Scientist: The target is a helix-turn-helix domain protein from Microbacterium.

Target sequence: MTEAKPGEPVLNKDLLTPDRVVALIPGLKLKLLAEWRYKKTGPRYYKVGRIILYPFDDLEVWFEGLERGGDPDD

Starting binder: ENSPMYYDDKYYEKLAEAEGGTDSPEDVALLKRKAKEMADKLIKAKGSNITSREIFRVLNRIYNEAVKLNISYKMAKKVLAKASKALMAAKAQ

The two are predicted to dock like this:
Amino acid sequence: MTEAKPGEPVLNKDLLTPDRVVALIPGLKLKLLAEWRYKKTGPRYYKVGRIILYPFDDLEVWFEGLERGGDPDD
Amino acid sequence: ENSPMYYDDKYYEKLAEAEGGTDSPEDVALLKRKAKEMADKLIKAKGSNITSREIFRVLNRIYNEAVKLNISYKMAKKVLAKASKALMAAKAQ
Repeated sequence: MTEAKPGEPVLNKDLLTPDRVVALIPGLKLKLLAEWRYKKTGPRYYKVGRIILYPFDDLEVWFEGLERGGDPDD
Repeated sequence: ENSPMYYDDKYYEKLAEAEGGTDSPEDVALLKRKAKEMADKLIKAKGSNITSREIFRVLNRIYNEAVKLNISYKMAKKVLAKASKALMAAKAQ
């Protein structure tokens, strides 16, 4: 599932806007994050209109998954 | 219509640019000190056993401190990048 259901935004401290996600991941740019949304290759998110929200737990899992590919302890 | 520049990110670019802060030298220094303390505490506790989740959580807490201190988005990112580098280096040992 790449999008949240319309009309029911989940607005709590466990959800991060794209700008905040970018701040937490060094080297990440808003454009790259958007490209991942377009290609459906990035972290899971909710979309309500133009509002984009990333669940913190899904970001953690996704970030850890990327590291597994390059981590010596794979 | 299907233009990629409109990946919903123009809104967030504007939001981030408008996320100004006072960035007083005192508050910036305080944020940097808090960020270093939080990172150093995790490094001392776990060293190379630090997990990606723990790094992400520490960075999130540092960001919350930046918000409390009215630090601009641009300055907050710089502080977070430094903390992230230190944490990732410790994890990789």

All structures and binding effects here are computed predictions, not laboratory measurements.

The first round is R57E+S84M. What happens?

Colleague: The binder's R57, in helix 3, lies against target F56 and forms a salt bridge with E60, while S84, in helix 4, touches target P26. Computed binding goes down sharply, and the binder cannot be placed reliably. Glutamate probably repels E60, though the methionine may share the blame.

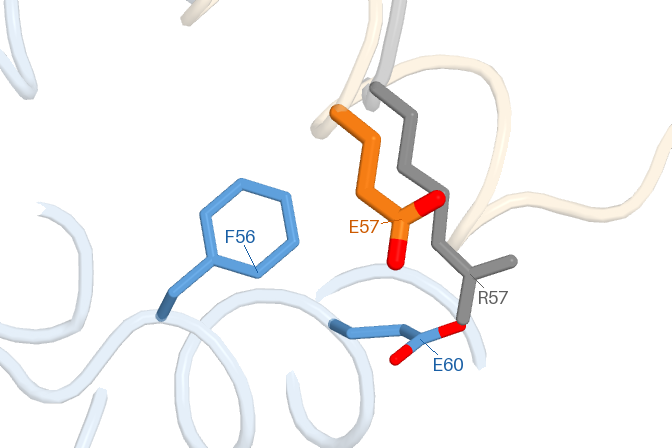
R57E beside target F56 and E60, with the old side chain gray, the new one orange and target residues blue. Each close-up shows one of several predicted models, with close polar atoms joined by dashes; a bond that most other predictions lack is treated as absent in the text.

Scientist: What about E13I, in helix 1?

Colleague: E13 rests against target L30. The change is predicted to be neutral. Isoleucine keeps that contact and also reaches target D19, so the charge seems dispensable.

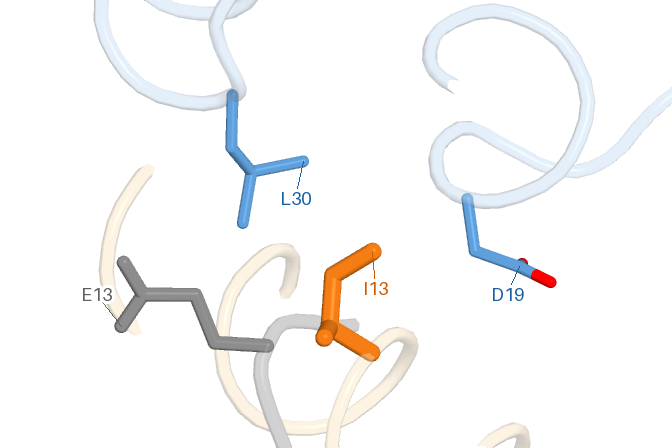
E13I with target D19 and L30.

Scientist: And Y7R+D9Q, in the same helix?

Colleague: Y7 has no lasting contact, while D9 touches target L30 and A34 and pairs with R37. Computed binding hardly moves. R7 makes no steady contact, Q9 touches target K31 instead, and the binder's D8 loses its salt bridge to target K47. Those charge pairs appear not to be essential.

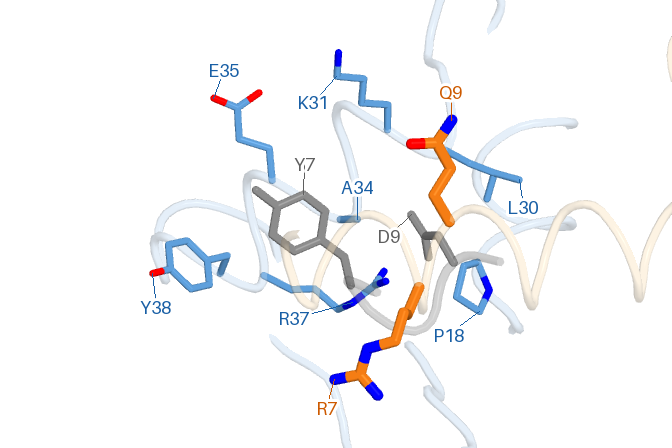
Y7R+D9Q with target residues including L30, K31, A34 and R37.

Scientist: How does R53K+Y73I fare?

Colleague: R53, in helix 3, touches target E60 and forms a salt bridge with E64. Y73, in helix 4, lies against target D19 and A23 and hydrogen-bonds to the D19 backbone. The modelled interaction gets weaker, with no dependable bound structure. Isoleucine cannot make tyrosine's hydrogen bond, and lysine has less reach than arginine, so either could be responsible.

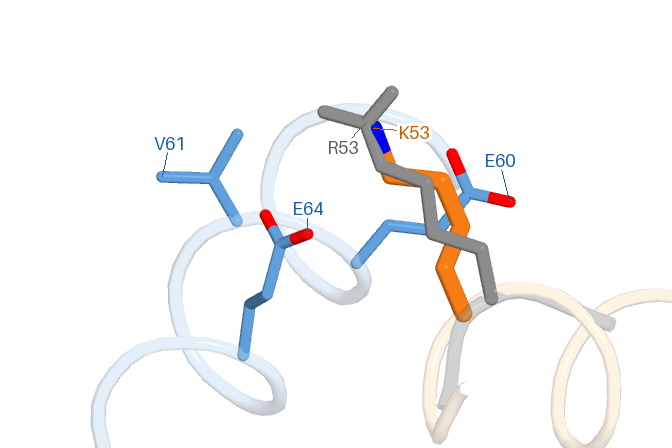
R53K with target E60, V61 and E64.

Scientist: What does Y7Q do alone?

Colleague: It replaces the helix 1 tyrosine that has no steady partner, and is predicted to be neutral. Glutamine finds no partner either, consistent with a position outside the interface.

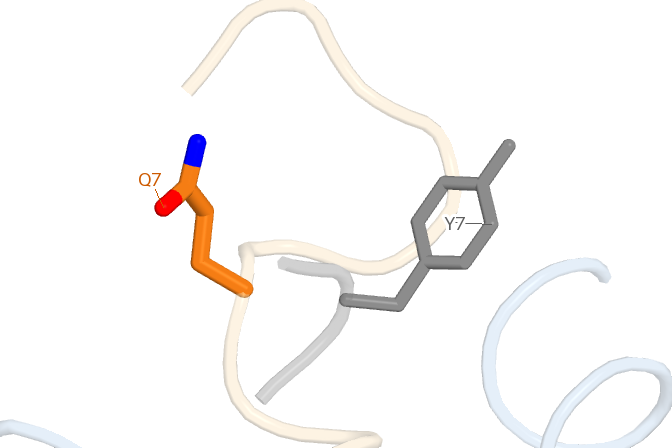
Y7Q, with the old binder laid onto the new pose and no target residue near enough to draw.

Scientist: What about L59W+N64Q, both in helix 3?

Colleague: The binder's L59 touches target L24, and N64 hydrogen-bonds to target R20. The pair is predicted to impair binding. Tryptophan spreads across target L24, I25, P26 and F63, but Q64 loses the hydrogen bond. Binder R57 and L80 also come away from target F56 and A23, respectively. The bulky ring may displace its neighbours, or glutamine may be too long to meet R20 well.

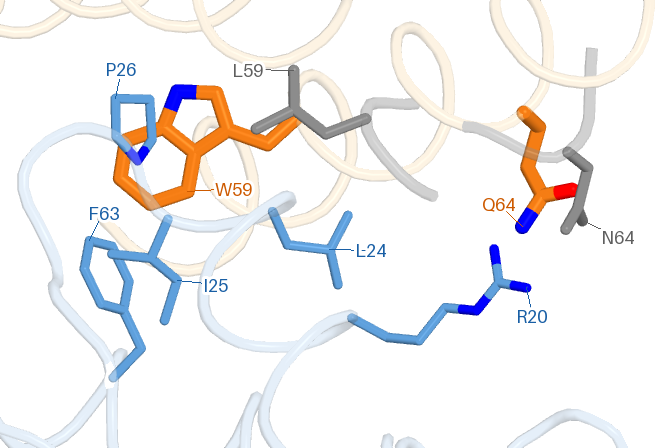
L59W+N64Q with target R20, L24, I25, P26 and F63.

Scientist: And F56L, on the binder's helix 3?

Colleague: That phenylalanine sits in a largely hydrophobic patch formed by the target's L24, I25, F56, L59 and E60. Computed binding goes up, and this becomes the working design. Leucine gives up I25, keeps the others and gains target F63. A smaller, branched side chain probably fits the patch better than a flat ring.

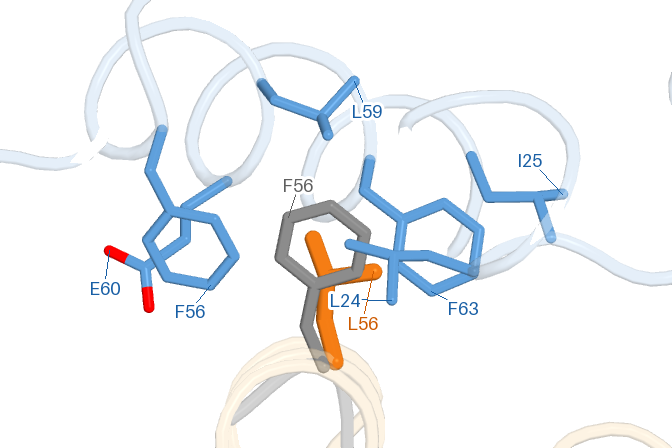
Binder F56L among target L24, I25, F56, L59, E60 and F63.

Scientist: From there, what comes of D8P+L56S?

Colleague: D8, in helix 1, only grazes target R37, K47, R50 and I52, while L56 occupies the hydrophobic patch. This variant is expected to be a much weaker binder, and its placement is uncertain. Small, polar serine would leave the patch unfilled, and proline could disrupt the helix, but the effects cannot be separated.

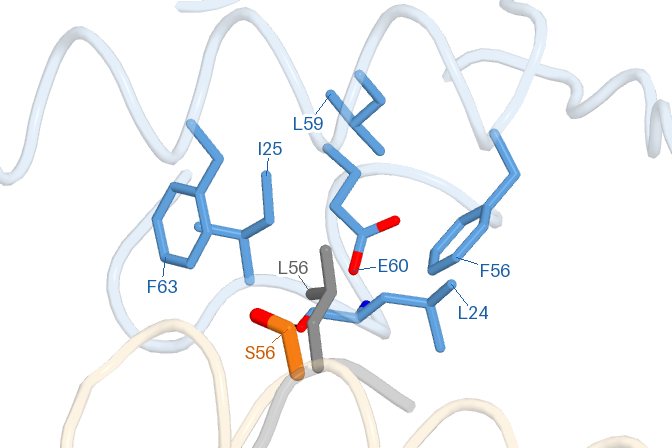
L56S among target L24, I25, F56, L59, E60 and F63.

Scientist: How about E19Y+L56R?

Colleague: The binder's E19, in a loop, lies near the similarly charged target D19, and L56 fills the same patch. The modelled interaction gets far weaker, with no trustworthy arrangement of the complex. Burying arginine's charge among hydrophobic residues is the likely cost, although the tyrosine may contribute.

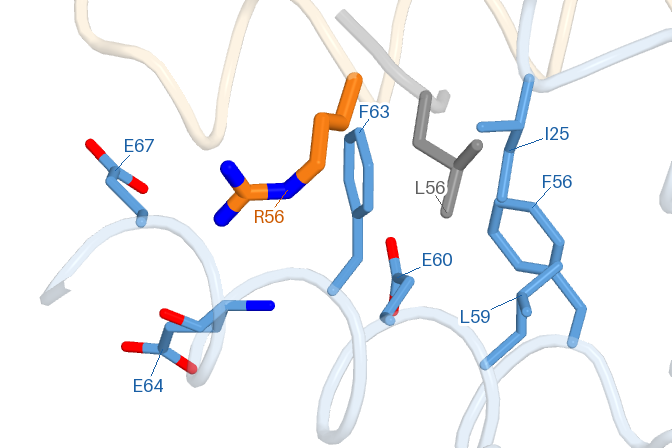
L56R laid onto the earlier design's pose, with target residues including F56, L59, E60 and F63.

Scientist: What happens with S52M+A86E?

Colleague: S52, in helix 3, touches target F63 and hydrogen-bonds to E67. A86, in helix 4, has no regular contact. Computed binding stays about level. Methionine rests against both F63 and E67, perhaps making up for the hydrogen bond with packing, and E86 remains unengaged.

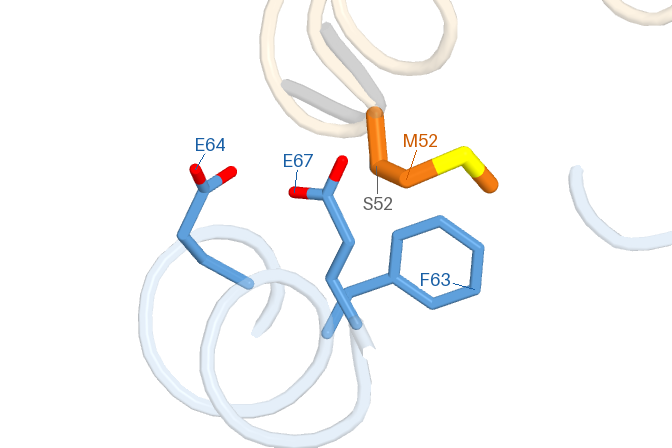
S52M with target F63, E64 and E67.

Scientist: And R53A+Y73I?

Colleague: R53 lies along target E60 and E64, pairing with the latter, and Y73 holds target D19 and A23. The combination is predicted to be strongly deleterious. A53 touches E64 and makes a backbone hydrogen bond to it, but the salt bridge is gone, and I73 only brushes D19 and A23. Binder D9 also loses target L30, and L56 loses target F63. The drop exceeds that of R53K+Y73I, suggesting that positive charge at 53 helps, though the working design differs between those rounds.

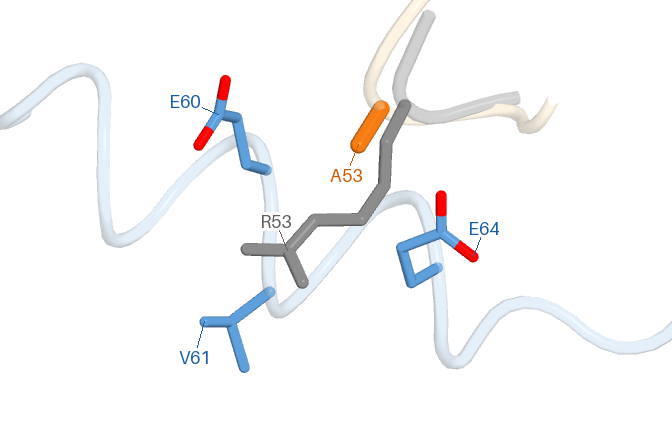
R53A with target E60, V61 and E64.

Scientist: What does M5W do in helix 1?

Colleague: M5 leans on target A34 and Y38. The modelled interaction is essentially unchanged. Tryptophan keeps both and adds target E35, so covering more surface here seems to offer little.

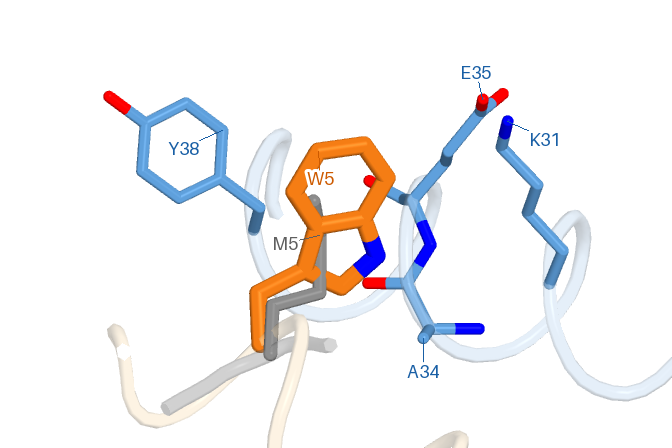
M5W with target K31, A34, E35 and Y38.

Scientist: And E19R?

Colleague: This replaces the loop glutamate near target D19, and is predicted to be neutral. The like-charge pairing disappears, but arginine forms no lasting contact. Any repulsion there is probably mild.

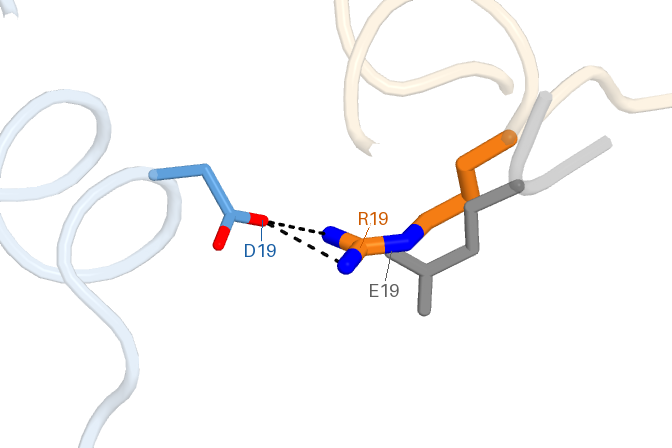
Binder E19R with target D19.

Scientist: How does E1S+D9Y turn out?

Colleague: E1, at the binder's tip, has no steady partner. In the working design, D9 touches target L30 and K31 and hydrogen-bonds to the K31 backbone. The pair is predicted to improve binding, and both changes carry forward. S1 stays free, Y9 covers target L30, K31 and A34, and binder D8 gains a salt bridge with target R37. The ring's packing is a plausible cause, though neither change is tested alone.

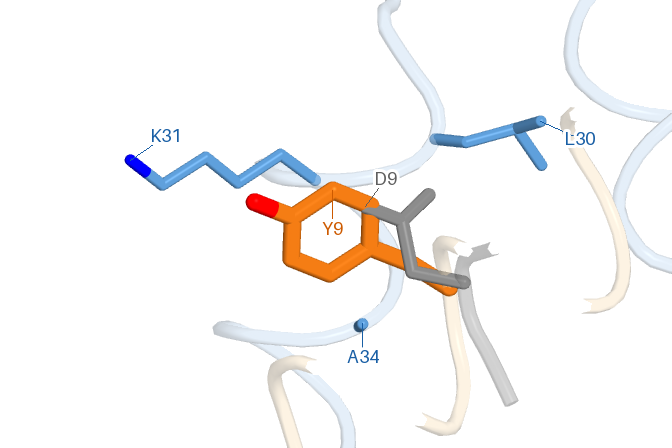
D9Y with target L30, K31 and A34.

Scientist: What about R57D?

Colleague: R57 lies against target F56 and E60, forming a salt bridge with the glutamate. Computed binding goes down. Aspartate loses those contacts and puts a negative charge beside E60. This lone change supports the idea that the site favors a positive partner, and agrees with the round containing R57E.

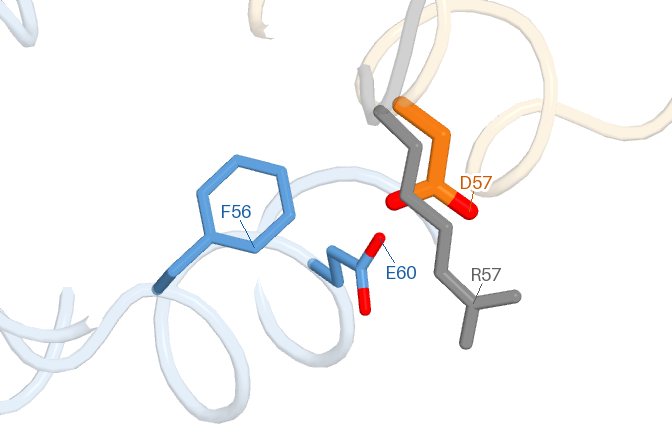
R57D with target F56 and E60.

Scientist: And N64S+L80I?

Colleague: N64 hydrogen-bonds to target R20, and L80, in helix 4, touches target A23. The variant is expected to be a stronger binder and becomes the working design. Serine keeps the bond to R20, isoleucine shifts onto target L24, and binder N60 gains a backbone hydrogen bond with R20. The helices may settle more snugly, but neither change can take sole credit.

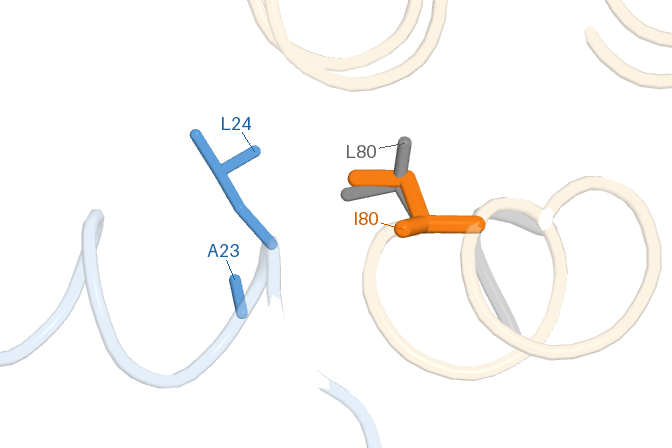
L80I with target A23 and L24.

Scientist: What comes of L56Y?

Colleague: L56 still contacts target L24, F56, L59, E60 and F63. The change is predicted to impair binding. Tyrosine retains only F56 and F63, while binder S52 and M88 lose target F63, and A81 loses target P26. As with phenylalanine, the ring probably fits less well than leucine, and its hydroxyl may be costly to bury.

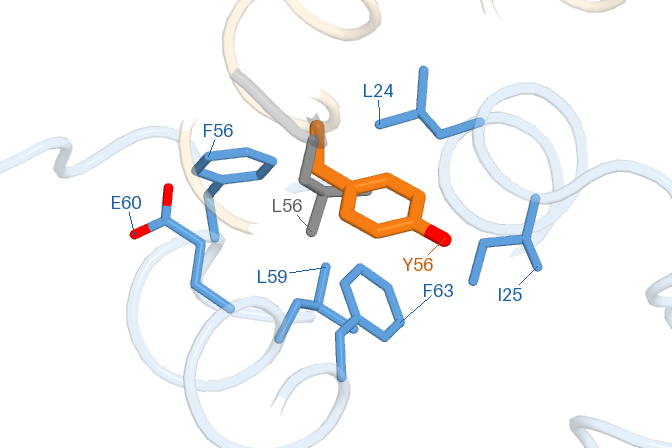
L56Y among target L24, I25, F56, L59, E60 and F63.

Scientist: Which design comes out best overall?

Colleague: The one carrying E1S+D9Y+F56L+N64S+L80I. It is expected to be a much stronger binder than the start, and its interface is predicted with confidence.

Final binder: SNSPMYYDYKYYEKLAEAEGGTDSPEDVALLKRKAKEMADKLIKAKGSNITSREILRVLNRIYSEAVKLNISYKMAKKVIAKASKALMAAKAQ

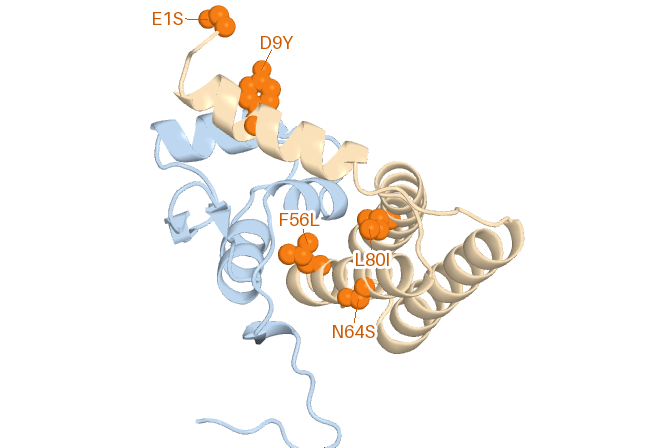
The final complex, with the target pale blue, the binder pale orange and side chains that differ from the start as orange spheres.

Scientist: So what does this target want from a binder?

Colleague: The predictions favor an interface centred on helix 3, with a medium-sized aliphatic side chain at binder position 56 against target L24, F56, L59 and F63. Leucine does best of those tried. Beside it, they favor arginines at 53 and 57, facing target E64 and E60, and short hydrogen-bonding residues at 60 and 64, facing target R20.

On helix 4, the favored design keeps tyrosine at 73 for the target's D19 backbone and has isoleucine at 80 against target L24. On helix 1, Y9 and Y12 pack around target L30. Support for 9, 53, 64, 73 and 80 comes from paired changes, and for 12 and 60 from modelled contacts alone.

The predictions argue against aromatic rings at binder position 56 and acids at 57. Less directly, they disfavor serine or arginine at 56, proline at 8, and tryptophan at 59 combined with glutamine at 64. The substitutions at 5, 7, 13 and 52 make little computed difference, so touching more of the target is not enough by itself.